Shaping a nanobody against an AsnC/Lrp ligand-binding domain

A lone arginine stands out on this target's binding site, at one end of a methionine-rich helical face bordered by strands and loops. The target was a transcription regulator from Candidatus Lokiarchaeota, an AsnC/Lrp ligand binding domain-containing protein, and its sequence may represent just one domain. All structures and binding outcomes here were computed, not measured.

Target: MEKIKMSTQDKVVAFILLVTDSVATQQIFHDVKKMDKVKEAHMIYGDYDLIIKVELNNLQEMTAFMMQLRKDFAVKKSSTLITLSEGNSS

Starting nanobody, numbered sequentially: QVQLVESGGGLVQPRGSLRLSCAASGFTDDIEFMSWYRQAPGKEREMVSTIIIRGGLTNYSDSVKGRFTISRDNAKNTVYLHMNSLKPEDTAVYYCNANAQEGLPWGQGTQVTVSS

The predicted pose of the binder on its target:
């Protein structure tokens, strides 16, 4: 696990699953769609209420994005799934 | 529910080395990535490095790239910042932060001072 590294210049594509308060889900959905880095957003069934796809310039932007997301919205839980590029594992 | 404790700060000469530790306790399985930030006197807190807990992907700010290394001991729920080639401008309070499923806890900070 610690053998895999990503350079700071690599684009980061991630899917973020969110649990929100049920009364706030639709408003959060509409608001996150307006964020420049959010490329997809869907309200979903299951253990999570929303899934969003984000494209960021690096991992530092990922951390900043998550901090801003929780500052602006009532997020109960999140699960962040960062995509792996084929052929980059050594 | 996650608590972070930094350690390893101190006074070091220029071009010296230092290792910071961030020990996580509580619901550590909820931690997705951990980051080091720093704040120098009179400046805003800035990102230094991040590690994704699952997968081990790492990232560095331009100011520390090539000099600092972030690593993780999975068995101890501890993240390290290995600082080499230290400069006076690296003087700051270093903070650990975690992105956990239920929140974004911070540690208390540890002082690093690089003498001129």
């Amino acid at each position: 696990m610690e053998k895999i590294k990503m350079s700071t210049q690599d684009k980061v594509v991630a899917f973020i699953l969110l649990v929100t308060d049920s009364v706030a889900t639709q408003q959060i959905f509409h608001d996150v769609k307006k964020m420049d880095k959010v490329k997809e957003a869907h309200m979903i069934y299951g253990d999570y209420d929303l899934i969003i796809k984000v494209e960021l310039n690096n991992l530092q932007e990922m951390t900043a994005f998550m901090m801003q997301l929780r500052k602006d919205f009532a997020v109960k839980k999140s699960s962040t799934l960062i995509t792996l590029s084929e052929g980059n594992s050594s | 529910q996650v608590q972070l404790v930094e350690s390893g700060g101190g006074l070091v000469q220029p071009r010296g080395s230092l290792r910071l530790s961030c020990a996580a306790s509580g619901f550590t399985d909820d931690i997705e990535f951990m980051s080091w930030y720093r704040q120098a006197p009179g400046k805003e807190r800035e990102m230094v490095s991040t590690i994704i807990i699952r997968g081990g992907l790492t990232n560095y700010s331009d100011s520390v790239k090539g000099r600092f290394t972030i690593s993780r001991d999975n068995a101890k729920n501890t993240v390290y910042l290995h600082m080499n080639s230290l400069k006076p401008e690296d003087t700051a309070v270093y903070y650990c932060n975690a992105n956990a499923q239920e929140g974004l806890p911070w540690g208390q900070g540890t002082q690093v001072t690089v003498s001129s």

Initially, the binder's CDR3 met target M66, M67, R70 and S78, CDR1 lay against M62, T63, S79 and T80, and CDR2 reached M6, T8, L59, Q60 and I82. Each round changed the incumbent, the best binder so far, and was judged against it.

Round 1. The binder bearing N59R/N97A was predicted to stick far worse than the incumbent. In CDR2, N59 had rested on target T8 and L59 and hydrogen-bonded to the Q60 backbone, while N97 in CDR3 had lain against target M67. Arginine may have been too long, or alanine too short, but no reliable pose emerged to show which.

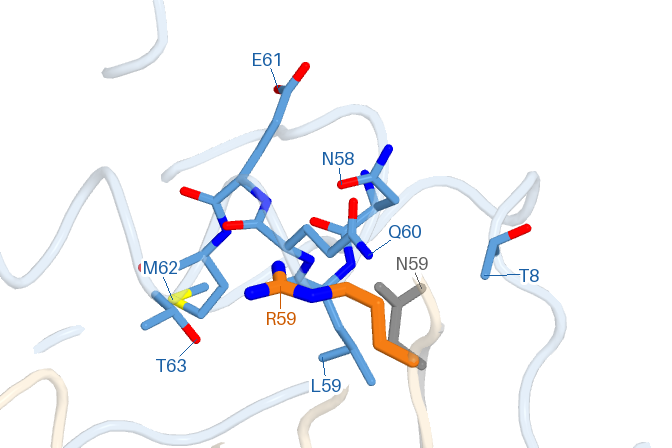
N59R overlaid on the earlier pose near target T8, L59 and Q60, with the old side chain gray, the new one orange and target residues blue. The close-ups each come from a single predicted structure, whose polar contacts are dashed; some don't hold up in repeat predictions, and the text doesn't count them.

Round 2. S35D strongly disfavored binding in the model. S35 in CDR1 had only grazed target T63, and the variant could not be placed with confidence. Burying a charge where a small neutral group had sat was a plausible cost.

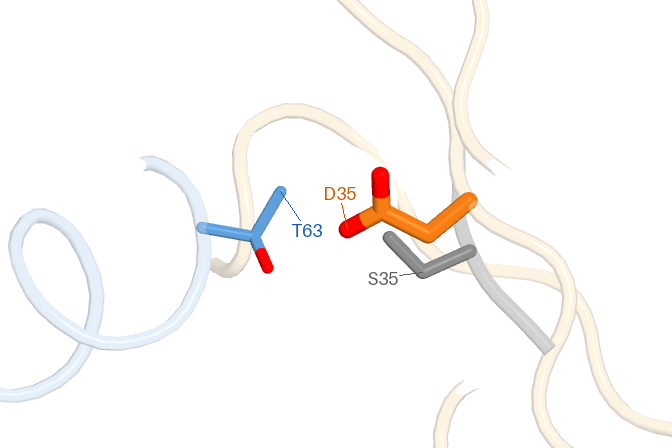
S35D beside target T63.

Round 3. Predicted binding with F33L/T58Y held. In CDR1, leucine merely brushed target M62 and T63, where phenylalanine had packed against both and T80. In CDR2, tyrosine gained light contact with target M6, T8 and L59. These effects may have cancelled, and the incumbent stayed.

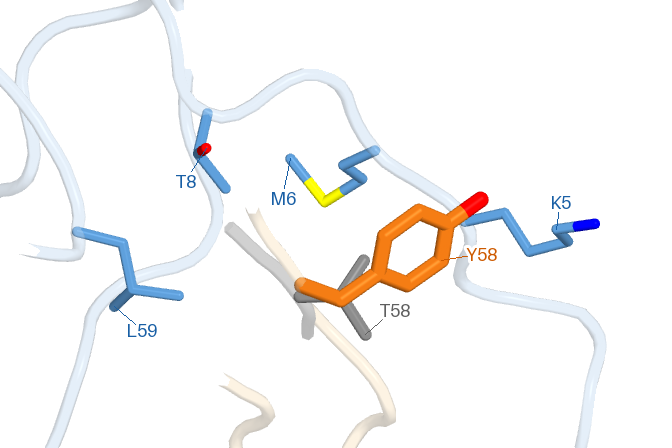
T58Y near target M6, T8 and L59.

Round 4. Per the model, binding after R54I moved neither up nor down. Neither side chain at this CDR2 position made lasting contact with the target, which probably explained the indifference. The change was not kept.

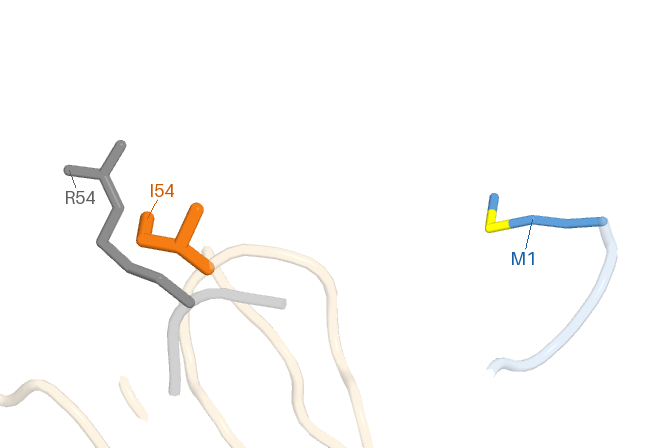
R54I with target M1.

Round 5. Compared with the incumbent, the binder carrying I53W/Q101D showed a loss of predicted affinity. I53 in CDR2 had no stable contact, whereas Q101 in CDR3 had hydrogen-bonded through its backbone to target R70 and S78. Without a trustworthy pose, neither the added bulk nor the added charge could be singled out.

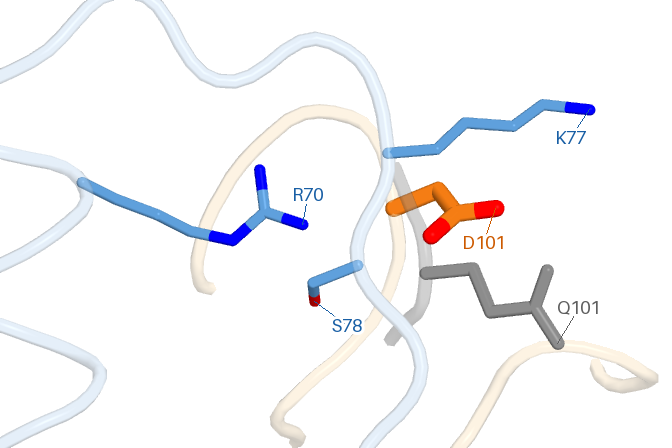
Q101D overlaid on the earlier pose near target R70, K77 and S78.

Round 6. With G103L/L104E in CDR3, binding was expected to be poorer. Position 103 still only skimmed target R70. E104 kept leucine's packing against target M67 and R70 and added a salt bridge to R70. That bridge may not have repaid placing a charge beside methionine, or losing glycine may have strained the loop.

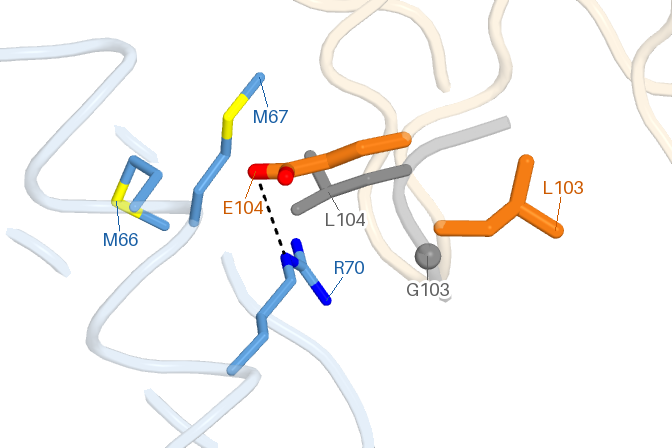
G103L/L104E near target M66, M67 and R70.

Round 7. The binder bearing G55V/L57P was predicted to stick about as well as the incumbent. In CDR2, proline took over leucine's packing on target M6, and valine added only a glancing touch on I4. Little had altered at the interface, and the pair was set aside.

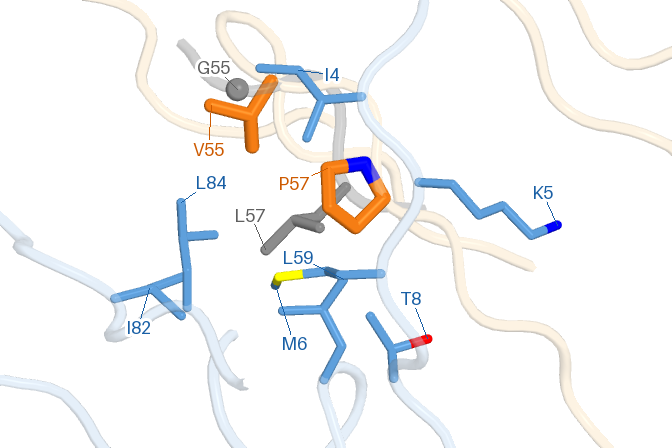
G55V/L57P near target I4 and M6.

Round 8. Applied to the incumbent, A100T/L104N favored binding in the model and was carried forward. Position 100 in CDR3 went from faint contact to a backbone hydrogen bond with target R70. N104 stayed against target M67 and traded leucine's packing on R70 for a hydrogen bond. A neutral amide may have suited this border between nonpolar and charged surface, though the two changes shared the credit.

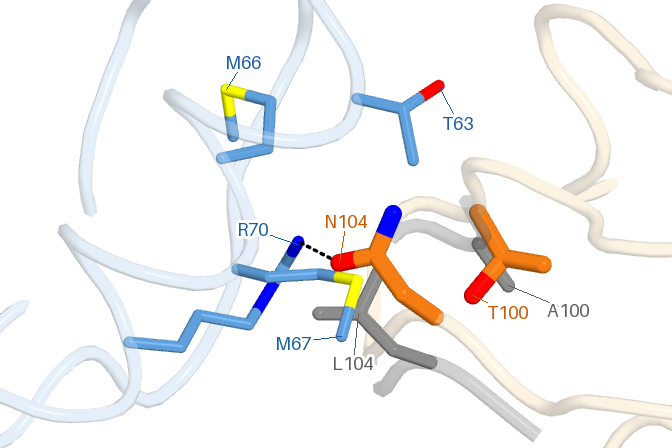
A100T/L104N near target M66, M67 and R70.

Round 9. Predicted binding with N97F improved, giving a new incumbent. Asparagine at this CDR3 position had by then only grazed target T63, whereas phenylalanine packed against T63 and M67. The ring probably filled space over the helix that the amide had left open. Binder N99 also gained a hydrogen bond to target T80, although T100 lost its bond to R70.

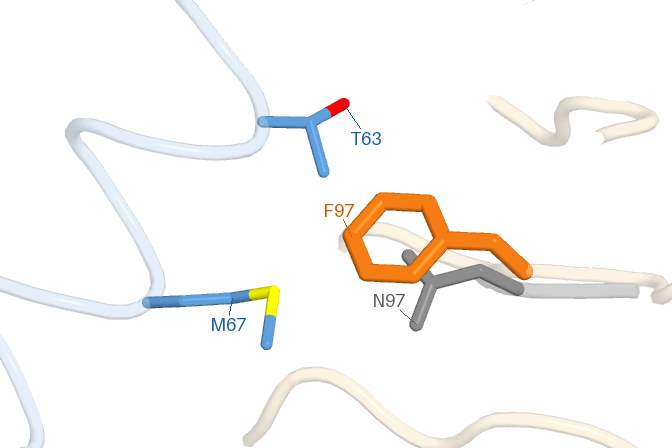
N97F beside target T63 and M67.

Round 10. Per the model, binding after N104G moved sharply downward. Asparagine had rested on target M67, but glycine made no lasting contact, and binder N99 lost its bond to target T80. This single change suggested that the side chain both covered the methionine and helped hold CDR3 in shape.

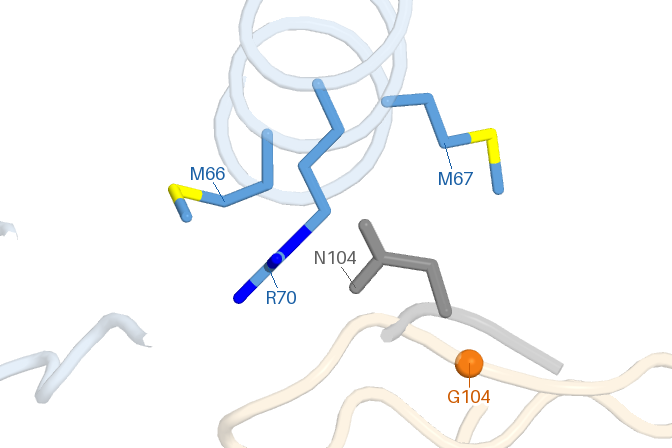
N104G near target M66, M67 and R70.

Round 11. The binder carrying G55D showed essentially no change in predicted affinity. Aspartate just reached target M1, where glycine had made no stable contact. As in round 7, this CDR2 position seemed too peripheral to matter, and glycine remained.

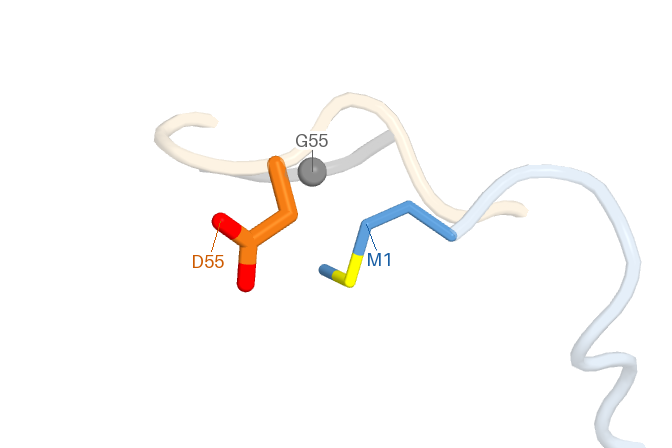
G55D near target M1.

Round 12. With M34V/I52F, binding was expected to be better, and this variant became the incumbent. Position 34 in CDR1 stayed off the target. In CDR2, I52 had retained only slight contact with target I82, whereas F52 packed against both L59 and I82. A ring spanning two aliphatic side chains was the likelier explanation, but an indirect contribution from V34 remained possible.

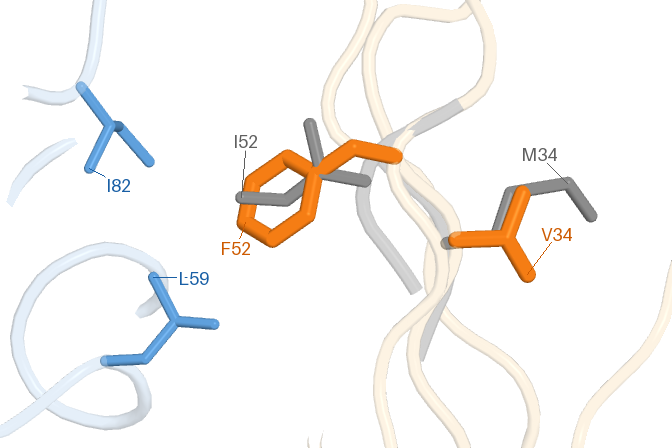
M34V/I52F near target L59 and I82.

Round 13. The binder bearing V34M/F97N was predicted to stick far worse than the incumbent. Restored M34 still did not engage the target, while position 97 exchanged packing on target T63 for contact with M67. The pose shifted, and framework Y37 lost target Q60 and T63. Together with round 9, this suggested that the ring at 97 helped seat the binder on the helix.

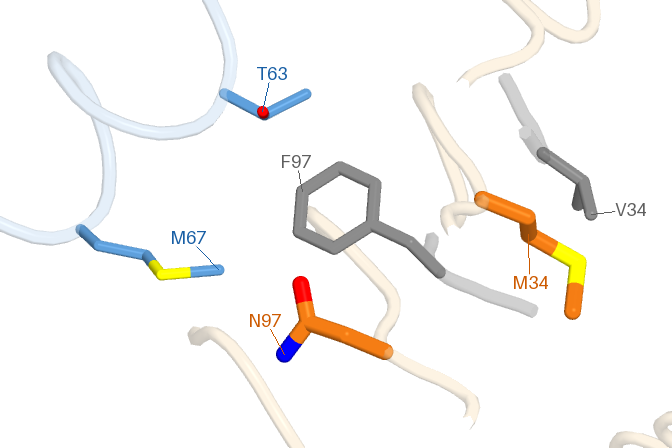
V34M/F97N near target T63 and M67.

Round 14. E102M was binding-neutral in the model and was not adopted. Glutamate in CDR3 had loosely touched target R70, K76 and K77, while methionine packed against K77. The new packing may simply have offset a lost attraction to this basic patch.

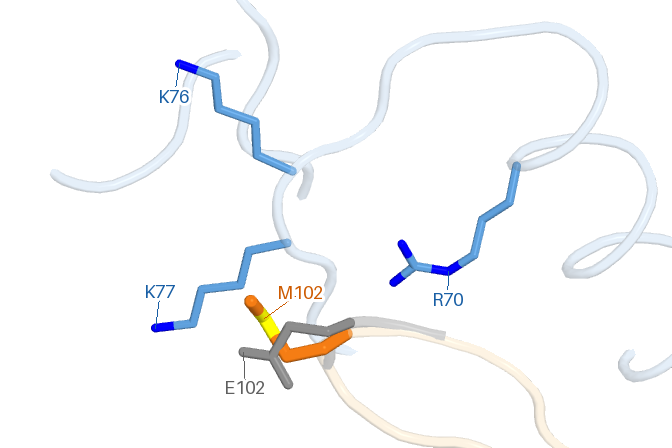
E102M near target R70, K76 and K77.

Round 15. Predicted binding with F52V/Q101D worsened greatly. Valine still contacted target L59 and I82. D101 kept the backbone bonds to target R70 and S78, and replaced glutamine's packing and hydrogen bond at K77 with a salt bridge. However, the pose moved, and framework Y37 and R45 lost target Q60. Either shorter side chain might have unsettled the fit.

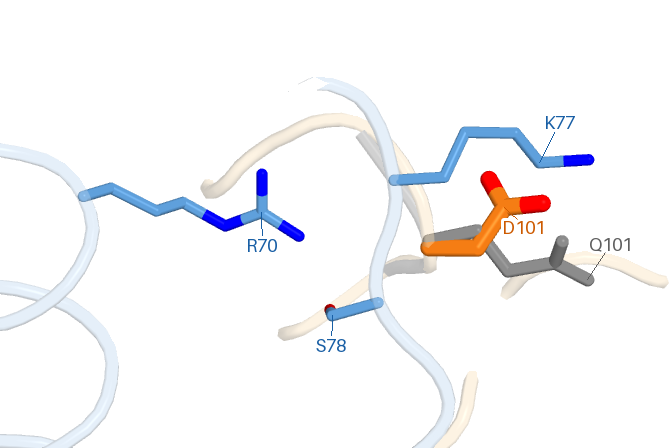
Q101D near target R70, K77 and S78.

Round 16. Per the model, binding after F52A/L57M moved steeply downward. Alanine lost target I82 and scarcely reached L59, while position 57 left target M6 for L59 and N88. The binder again shifted, and Y37 and R45 lost their hydrogen bonds to the target helix. Methionine apparently could not make up for the missing ring, and may itself have contributed to the shift.

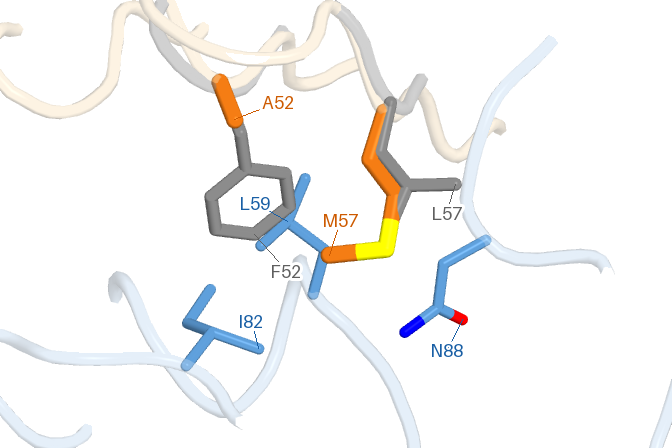
F52A/L57M near target L59, I82 and N88, with the old binder overlaid on the new pose.

Round 17. The binder carrying Q101Y/N104F showed a large loss of predicted affinity. The two CDR3 amides had supplied side-chain hydrogen bonds to target K77 and R70, respectively. Aromatic rings may have crowded this polar region, but no dependable pose was available to confirm it.

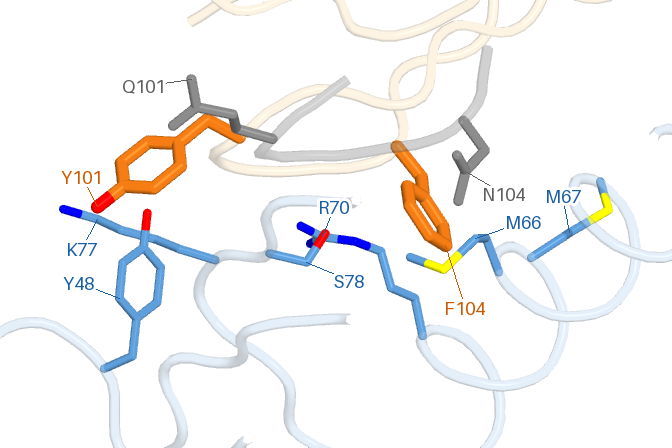
Q101Y/N104F near target M67, R70, K77 and S78.

Round 18. With E32T/Q101M, binding was expected to be much poorer. E32 in CDR1 had packed against target S79 and T80 and hydrogen-bonded to both the backbone and side chain of T80. Threonine lost all of this, probably for lack of reach. M101 preserved the backbone bonds but lost target K77, so either change could have been costly.

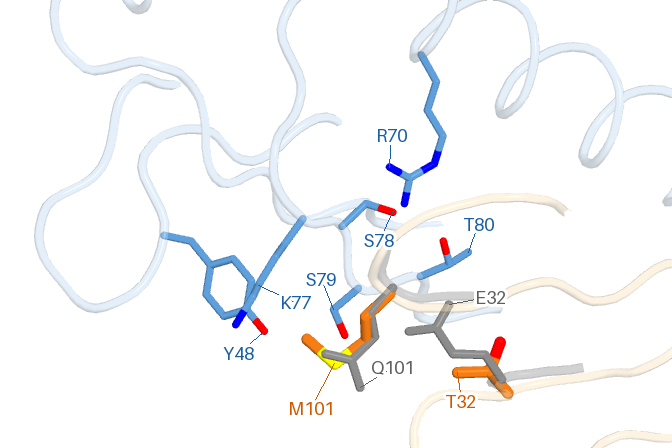
E32T/Q101M near target R70, K77, S78, S79 and T80.

The best design overall came from round 12 and carried M34V/I52F/N97F/A100T/L104N. It was predicted to bind far better than the starting nanobody, with a confidently modelled interface.

Final nanobody: QVQLVESGGGLVQPRGSLRLSCAASGFTDDIEFVSWYRQAPGKEREMVSTIFIRGGLTNYSDSVKGRFTISRDNAKNTVYLHMNSLKPEDTAVYYCFANTQEGNPWGQGTQVTVSS

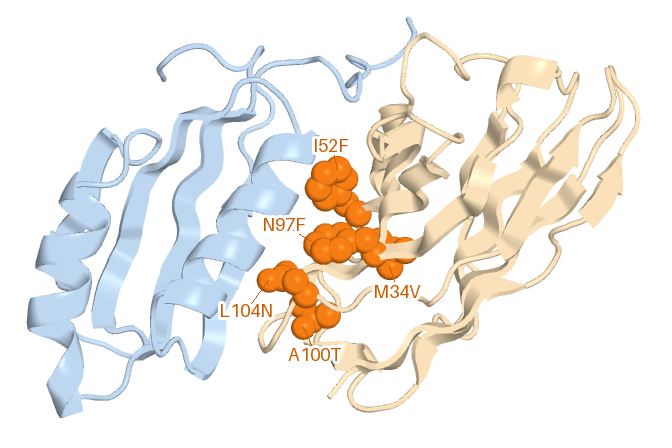
The final complex, with the target pale blue, the binder pale orange and the side chains that differ from the start as orange spheres.

For this target, the predictions favored two aromatic anchors: binder F97 over target T63, and F52 across target L59 and I82. Only the first was tested alone. Framework residues completed the seat, with Y37, R45, M47 and W106 along the helix and Y60 and S61 at target T8.

The polar side of the site appeared to want hydrogen-bonding side chains of suitable reach: binder E32 at target T80, Q101 at K77, and N104 between M67 and R70. The evidence for E32 and Q101 came only from paired changes. Positions 54, 55 and 102 tolerated the replacements tried but offered no gain.

The predictions argued against smaller side chains at 52 or 97, glycine at 104, aspartate at 35, and aromatics at 101 and 104 together. They also cautioned against relying on a new salt bridge to target R70 or K77, since both variants that formed one were predicted to bind worse.